Interviewer: A phenylalanine on a loop beside a helix marks this site on a polymerase beta nucleotidyltransferase domain-containing protein from Cytophagales.

The target is: MAIVTDLEKVNWKVTDIMKKHYGESLAKIILYGSYARGDFHEESDVDYVVLLDRENVSPFMEVTTTVSDRNDYYLETFIHISAVVVSHSQYLTSNRPFYKEVRKDGKVIYERGLVPSFA

The starting nanobody is: QVQLQESGGGLVQAGGSLRLSCAASGIISNVLGMAWYRQTPGKQRERIAIINSRGRIQYVDSVKGRFTISRDDAKNTMYLQMNSLIPEDTAVYYCNLRRLSGYELVAFWGRGTQVTVSS

The two are predicted to dock like this:
């Protein structure tokens, strides 16, 4: 019941939310965590990293930017979207353990300027 | 900052009924949902019933038609009416509450109450 059975719908919804708030600054969205690895359970959030082509990204401010839309989705679906919004350039260069995990296990679900694969 | 107190567990014969209660206290504003989970030794905890702040309800198939979740907003109490109990319902039952704390969706747990169904 709480396990996400239509991850593609969740990916689409997250992309819709982020495009609404970030427009052309939105470079990439990466699914990570248990849903990317396939070891999720009923308590698992669906975890995303959102990469912006912007140098001064405040993760706290960006949580406040999207919280209302993410809460509305939870109220309709019982699915909790967890989104960490960071600078694209900082993601590419940082060696923090969090970023290493995302680079190891993450799956790109949106990238600006690319046509989604149909295969 | 949220405290959950379960009650109503115990020993019951197969075919019998129990009503579990979960009283919530502390900071209980901005509650988005409450749920019942259960866990048997050696297995992952399973969410069996959930009710959101707008009254939407979901059950897992194994309890649908036998268990009923409800809440009394005046008493800040959630209930689980369990009918037609079978030995497979034997578990520790946990109350769960999710609320918006600032900009984060945060979960709180009760200590659990044992339900034992004898054949």
């Amino acid at each position: 019941m709480a396990i996400v059975t239509d991850l593609e719908k969740v990916n689409w919804k997250v992309t819709d939310i982020m495009k609404k708030h970030y427009g052309e600054s939105l470079a990439k969205i990466i699914l990570y965590g248990s849903y990317a690895r396939g070891d999720f359970h009923e308590e698992s959030d669906v975890d995303y990293v959102v990469l912006l082509d912007r140098e001064n990204v405040s993760p706290f401010m960006e949580v406040t930017t999207t919280v209302s839309d993410r809460n509305d989705y939870y109220l309709e679906t019982f699915i909790h979207i967890s989104a960490v919004v960071v600078s694209h350039s900082q993601y590419l260069t940082s060696n923090r353990p969090f970023y290493k995990e995302v680079r190891k296990d993450g799956k790109v679900i949106y990238e600006r300027g690319l046509v989604p694969s149909f295969a | 900052q949220v405290q959950l107190q379960e009650s109503g567990g115990g020993l019951v014969q197969a075919g019998g009924s129990l009503r579990l209660s979960c009283a919530a206290s502390g900071i209980i504003s901005n509650v988005l949902g409450m749920a019942w989970y259960r866990q048997t030794p050696g297995k992952q905890r399973e969410r069996i019933a959930i009710i959101n702040s707008r009254g939407r309800i979901q059950y897992v198939d194994s309890v649908k038609g036998r268990f009923t979740i409800s809440r009394d907003d005046a008493k800040n109490t959630m209930y689980l009416q369990m009918n037609s109990l079978i030995p497979e319902d034997t578990a520790v039952y946990y109350c769960n509450l999710r609320r918006l704390s600032g900009y984060e969706l945060v979960a709180f747990w009760g200590r659990g109450t044992q339900v034992t169904v004898s054949s």

How do they meet?

Designer: That phenylalanine, target F78, lies against the nanobody's CDR2 loop. CDR1 meets target helix residues N71, Y74 and L75, while CDR3 reaches from target F60 to H80. Numbering is sequential along each chain. Every structure and effect on binding here comes from computation, not experiment.

Interviewer: What happens with the swaps R54->I in CDR2 and G102->I in CDR3?

Designer: They are predicted to diminish binding. Binder R54 originally rests on target L75, and G102 has no steady partner. The variant cannot be placed reliably, so contacts offer no explanation. The parent sequence, our best so far, stays.

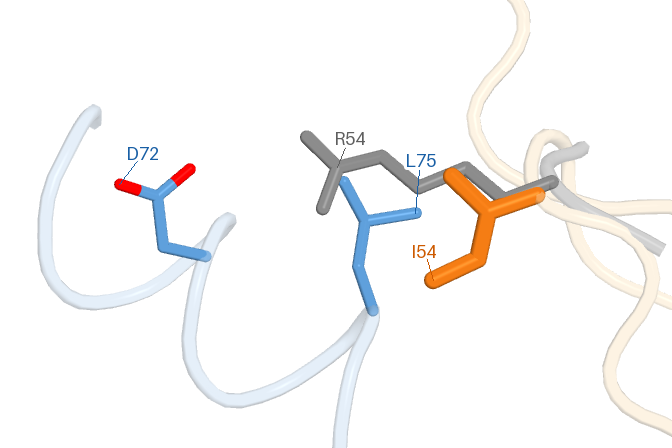
R54->I near target D72 and L75, with the old side chain gray, the new orange and target residues blue. These views use one predicted model apiece and draw its polar contacts as dashes; some don't hold up in repeat predictions, and the text doesn't count them.

Interviewer: And G33->I in CDR1 with N52->S in CDR2?

Designer: This is a better predicted binder and becomes the parent sequence. Unlike glycine, I33 packs against target Y74 and F78. S52 keeps target F78 but loses asparagine's packing and backbone hydrogen bond with L75, while binder R56 gains target E76. Covering the aromatic rings plausibly helps, though neither swap is isolated.

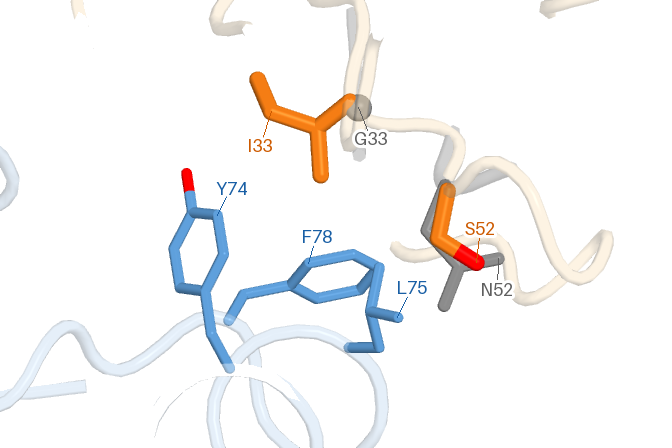
N52->S and G33->I beside target Y74, L75 and F78.

Interviewer: How about I50->Y in CDR2, with R98->Y and L100->Q in CDR3?

Designer: They are predicted to destabilize the complex greatly and are dropped. In the parent sequence, I50 meets target F78, L100 meets target N71, and R98 grazes target E43, D45 and Y74. No dependable arrangement emerges afterward; perhaps the tyrosines crowd the interface.

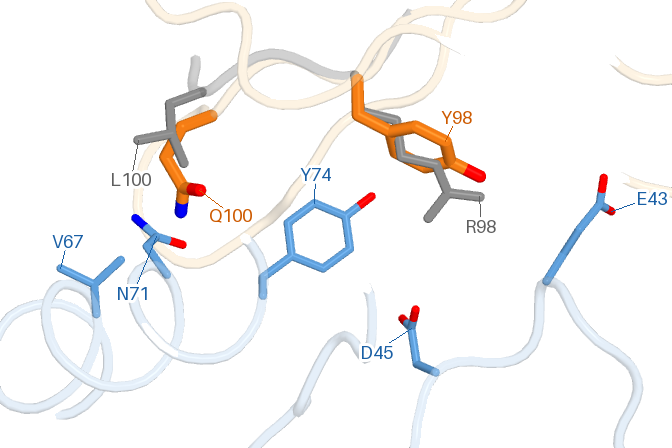
L100->Q and R98->Y, overlaid on the earlier pose, near target E43, N71 and Y74.

Interviewer: What about I50->F with L105->F in CDR3?

Designer: The result is a far poorer predicted binder, so neither stays. Binder I50 sits against target F78, and L105 against target Y74 and H80. Both replacements are hydrophobic but bulkier, and without a credible pose the blame cannot be assigned.

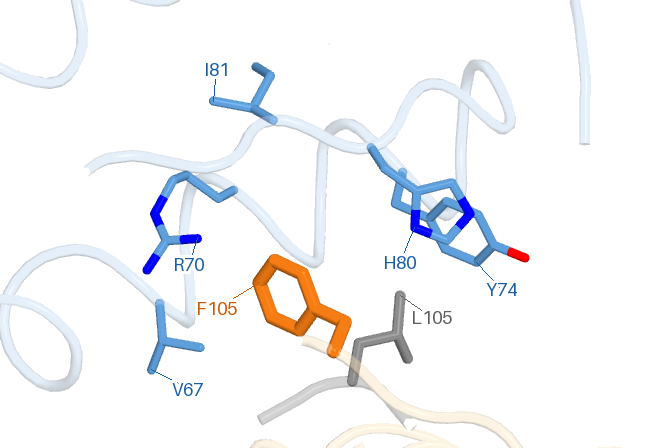
L105->F among target V67, R70, Y74, H80 and I81.

Interviewer: And L32->I in CDR1 with S52->D?

Designer: This step is predicted to diminish binding sharply and is discarded. Binder L32 lies across target N71, Y74 and L75, with S52 against target F78. The new placement is uncertain, but burying aspartate's charge beside a ring could be costly.

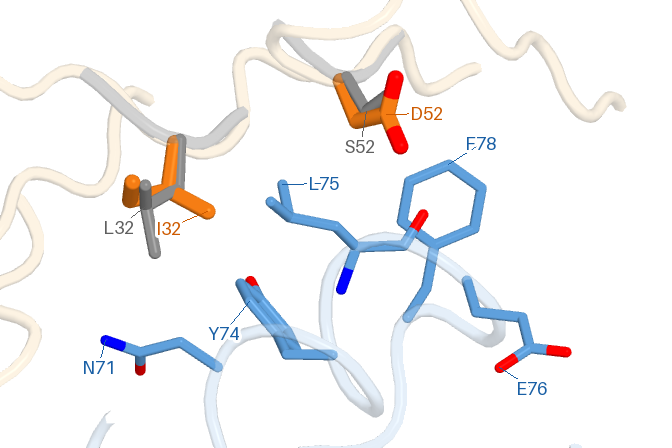
L32->I and S52->D, overlaid on the earlier pose, near target Y74, L75 and F78.

Interviewer: What do I50->L and L100->M do?

Designer: Predicted binding is essentially unchanged, and the parent sequence stays. L50 preserves the contact with target F78, suggesting that a similarly sized aliphatic chain suffices. M100 only brushes target V67 and N71, whereas leucine rests against N71.

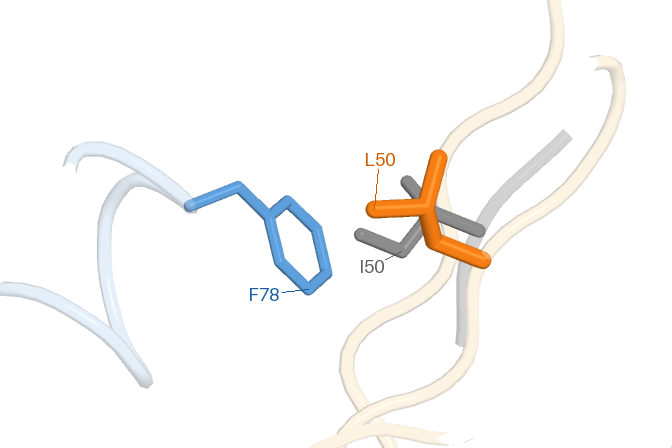
I50->L beside target F78.

Interviewer: And I33->G with R54->V?

Designer: That makes a poorer predicted binder, which is set aside. Glycine removes the side chain covering target Y74 and F78. Valine cannot form the salt bridge that R54, lying on target L75, now makes with target D72. With no trustworthy pose, either loss could matter.

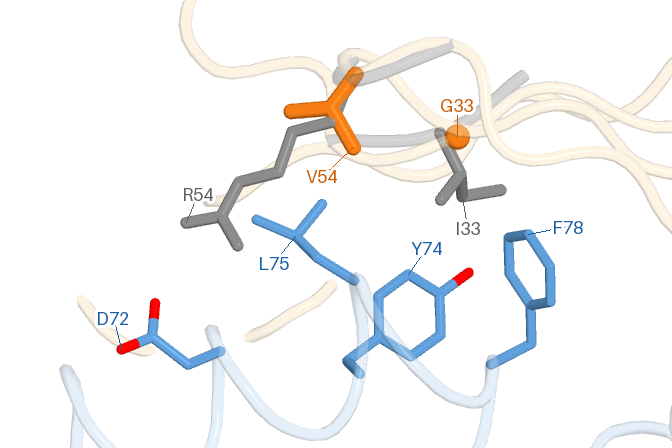
R54->V and I33->G near target D72, Y74, L75 and F78.

Interviewer: What follows from R54->Y with Y103->E in CDR3?

Designer: The pair is predicted to destabilize the complex severely and is not kept. Tyrosine gives up the salt bridge to target D72, while glutamate replaces a ring lying on target T64 and V67. Charge may suit that patch badly, though the new contacts are unresolved.

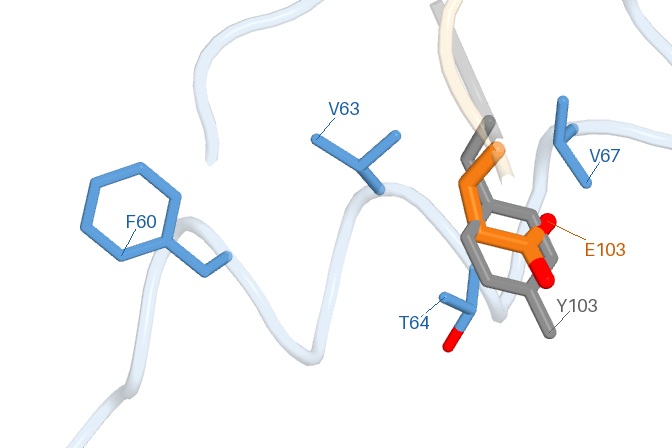
Y103->E near target F60, V63, T64 and V67.

Interviewer: How do I33->P, S52->R and R98->Y fare?

Designer: They give a much poorer predicted binder, leaving the parent sequence in place. Binder I33 and S52 both meet target F78, while R98 only skims the target. No convincing complex emerges; proline might distort CDR1, and arginine might overfill serine's space.

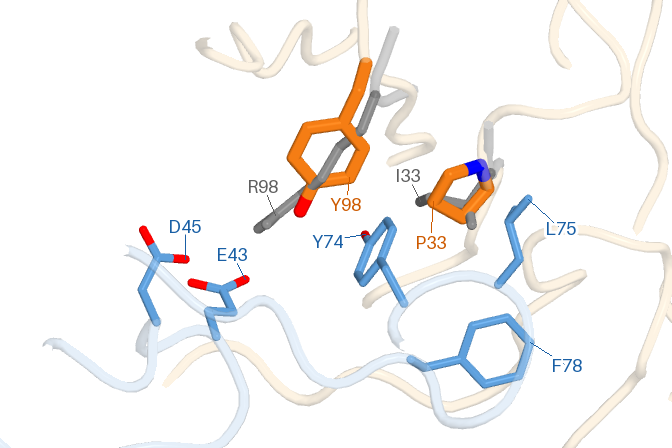
R98->Y and I33->P, overlaid on the earlier pose, near target E43, Y74 and F78.

Interviewer: And S52->R with I33->T?

Designer: These are also predicted to diminish binding greatly and are dropped. Threonine puts a hydroxyl where isoleucine covers target Y74 and F78. The pose is unresolved, and arginine, though a recurring suspect, again comes with another swap.

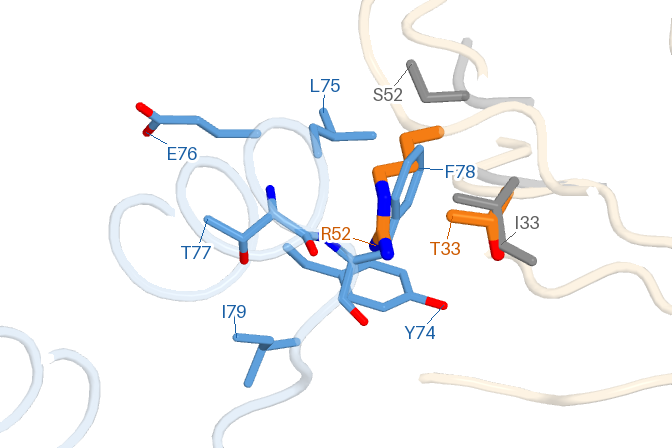
I33->T and S52->R, overlaid on the earlier pose, near target Y74, L75 and F78.

Interviewer: What about V31->Q in CDR1, with R54->I and G102->I?

Designer: Together they are predicted to boost binding greatly, giving a new parent sequence. Q31 reaches target L75 and I102 reaches target V67, both from positions without steady partners before. I54 gives up the bridge to target D72 and lies against L75 and E76.

Elsewhere, binder S52 hydrogen-bonds to the target's L75 backbone, and framework R47 gains target M1 and a salt bridge with E43, although binder L32 leaves L75. The opening step has the same swaps at 54 and 102, so their value apparently depends on Q31, on I33 and S52, or on some combination.

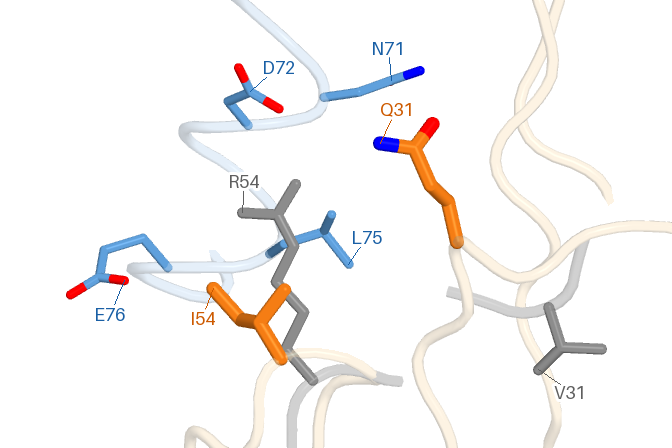
R54->I and V31->Q near target N71, D72, L75 and E76.

Interviewer: And I54->V with I102->L?

Designer: Predicted binding holds about level, so the parent sequence remains. V54 keeps target L75 but not E76, and L102 still meets target V67. Both positions seem to tolerate modest changes in hydrophobic shape.

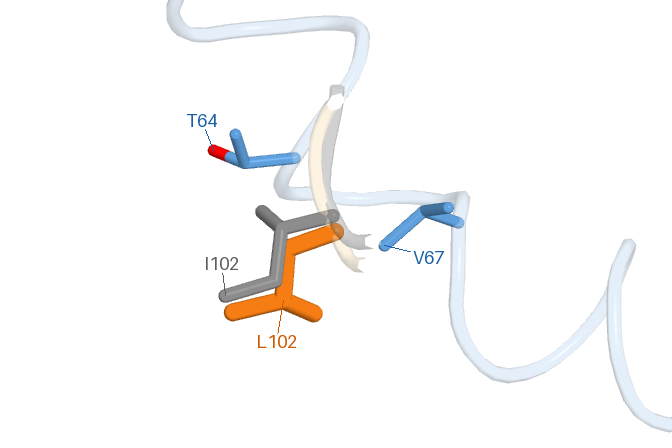
I102->L beside target T64 and V67.

Interviewer: What of I51->V and I57->L in CDR2, plus R98->M?

Designer: They are predicted to destabilize the complex and are discarded. Binder positions 51 and 57 merely graze target F78, before and after. R98, however, now has a salt bridge with target E43 and a hydrogen bond to Y74, whereas methionine just brushes Y74. Binder R47 also loses target M1 and its E43 bridge. The lost polar contacts seem the likeliest cause.

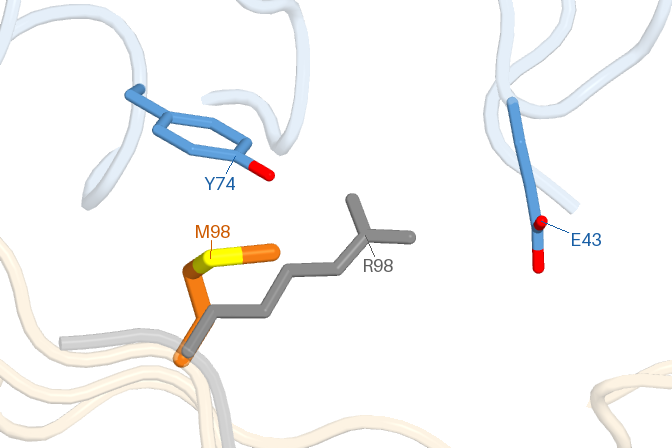
R98->M near target E43 and Y74.

Interviewer: And I33->V with S53->G in CDR2?

Designer: A poorer predicted binder results, and neither swap is kept. V33 retains target Y74 and F78 but misses L75, which I33 now reaches. Glycine loses serine's faint touch on that leucine. Binder Q31 and Y103 also lose target L75 and T64, respectively, suggesting looser packing along the helical surface.

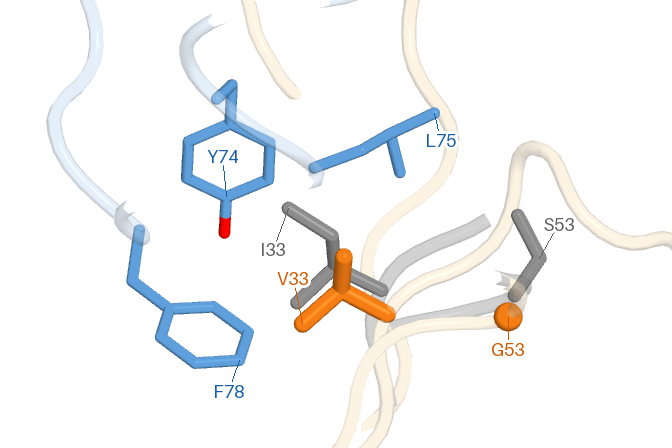
I33->V and S53->G beside target Y74, L75 and F78.

Interviewer: How about S52->E with L100->Y?

Designer: This step is predicted to diminish binding steeply and is dropped. Binder S52 bonds to the target's L75 backbone, and L100 nestles against target N71, Y74 and L75. Larger residues may not fit either space, though no reliable pose confirms that.

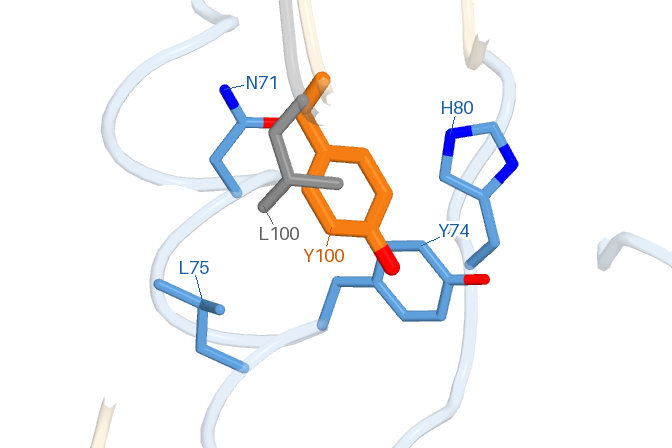
L100->Y, overlaid on the earlier pose, near target N71, Y74, L75 and H80.

Interviewer: And S101->E with L105->F, both in CDR3?

Designer: They are predicted to stabilize the complex and join the parent sequence. S101 only skims target V67 and N71, whereas E101 hydrogen-bonds through its backbone to N71, so its charge is not clearly responsible. F105 keeps target Y74 and H80, perhaps matching their rings better. Its acceptance here casts suspicion on I50->F in the earlier pairing, although the background differs.

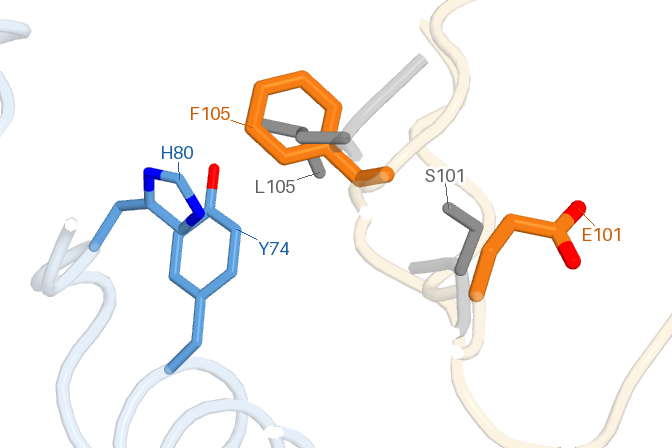
L105->F and S101->E with target Y74 and H80.

Interviewer: What do I51->N and R98->G do?

Designer: They yield a far poorer predicted binder and are not kept. Glycine cannot supply R98's hydrogen bond to target Y74. Binder I51 hardly meets target F78, but may support the nanobody's fold. The variant has no dependable placement, so either swap could be responsible.

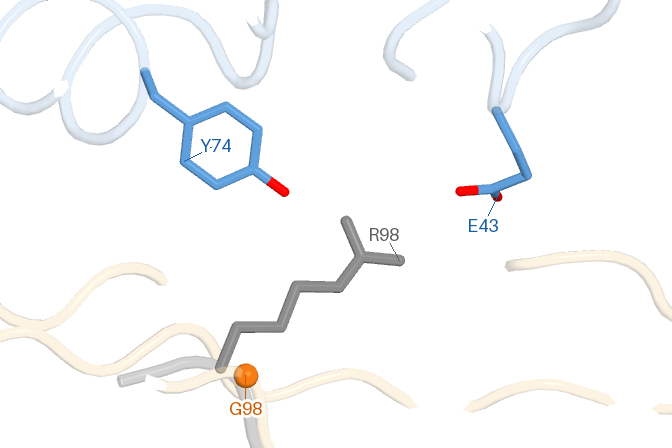
R98->G near target E43 and Y74.

Interviewer: Which design comes out best?

Designer: The one carrying V31->Q, G33->I, N52->S, R54->I, S101->E, G102->I and L105->F. It is a far better predicted binder than the start, with a confidently modelled interface.

Its sequence is: QVQLQESGGGLVQAGGSLRLSCAASGIISNQLIMAWYRQTPGKQRERIAIISSIGRIQYVDSVKGRFTISRDDAKNTMYLQMNSLIPEDTAVYYCNLRRLEIYEFVAFWGRGTQVTVSS

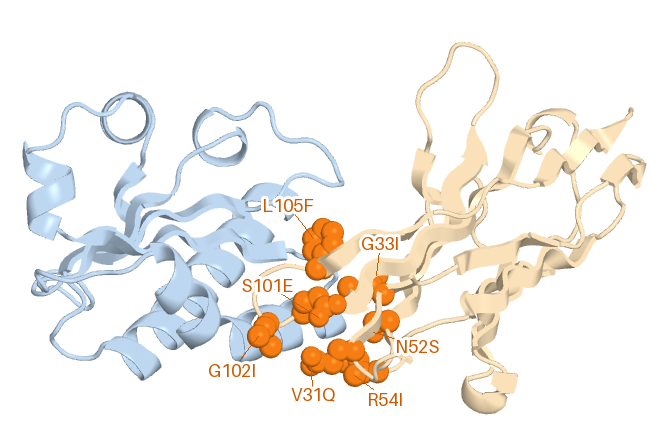
The final complex, with the target pale blue, the binder pale orange and side chains differing from the start as orange spheres.

Interviewer: What does this target want from a binder?

Designer: The predictions favor close, largely hydrophobic cover over target Y74, L75 and F78. On the binder, that means isoleucine at 33, aliphatic chains at 50, 54 and 100, and glutamine at 31. A small serine at 52 reaches the target's backbone. Aromatic residues suit 103, against target F60 and T64, and 105, against target Y74 and H80. Polar contacts complete the interface: binder R98 bonds to target Y74, binder Y37 and R47 engage target E43, and binder R56 pairs with target E76.

The predictions disfavor designs with rings at binder position 50, charge at 52 or 103, smaller residues at 33, or a replaced R98. Because the swaps come in groups, each preference is an inference that may depend on the surrounding sequence.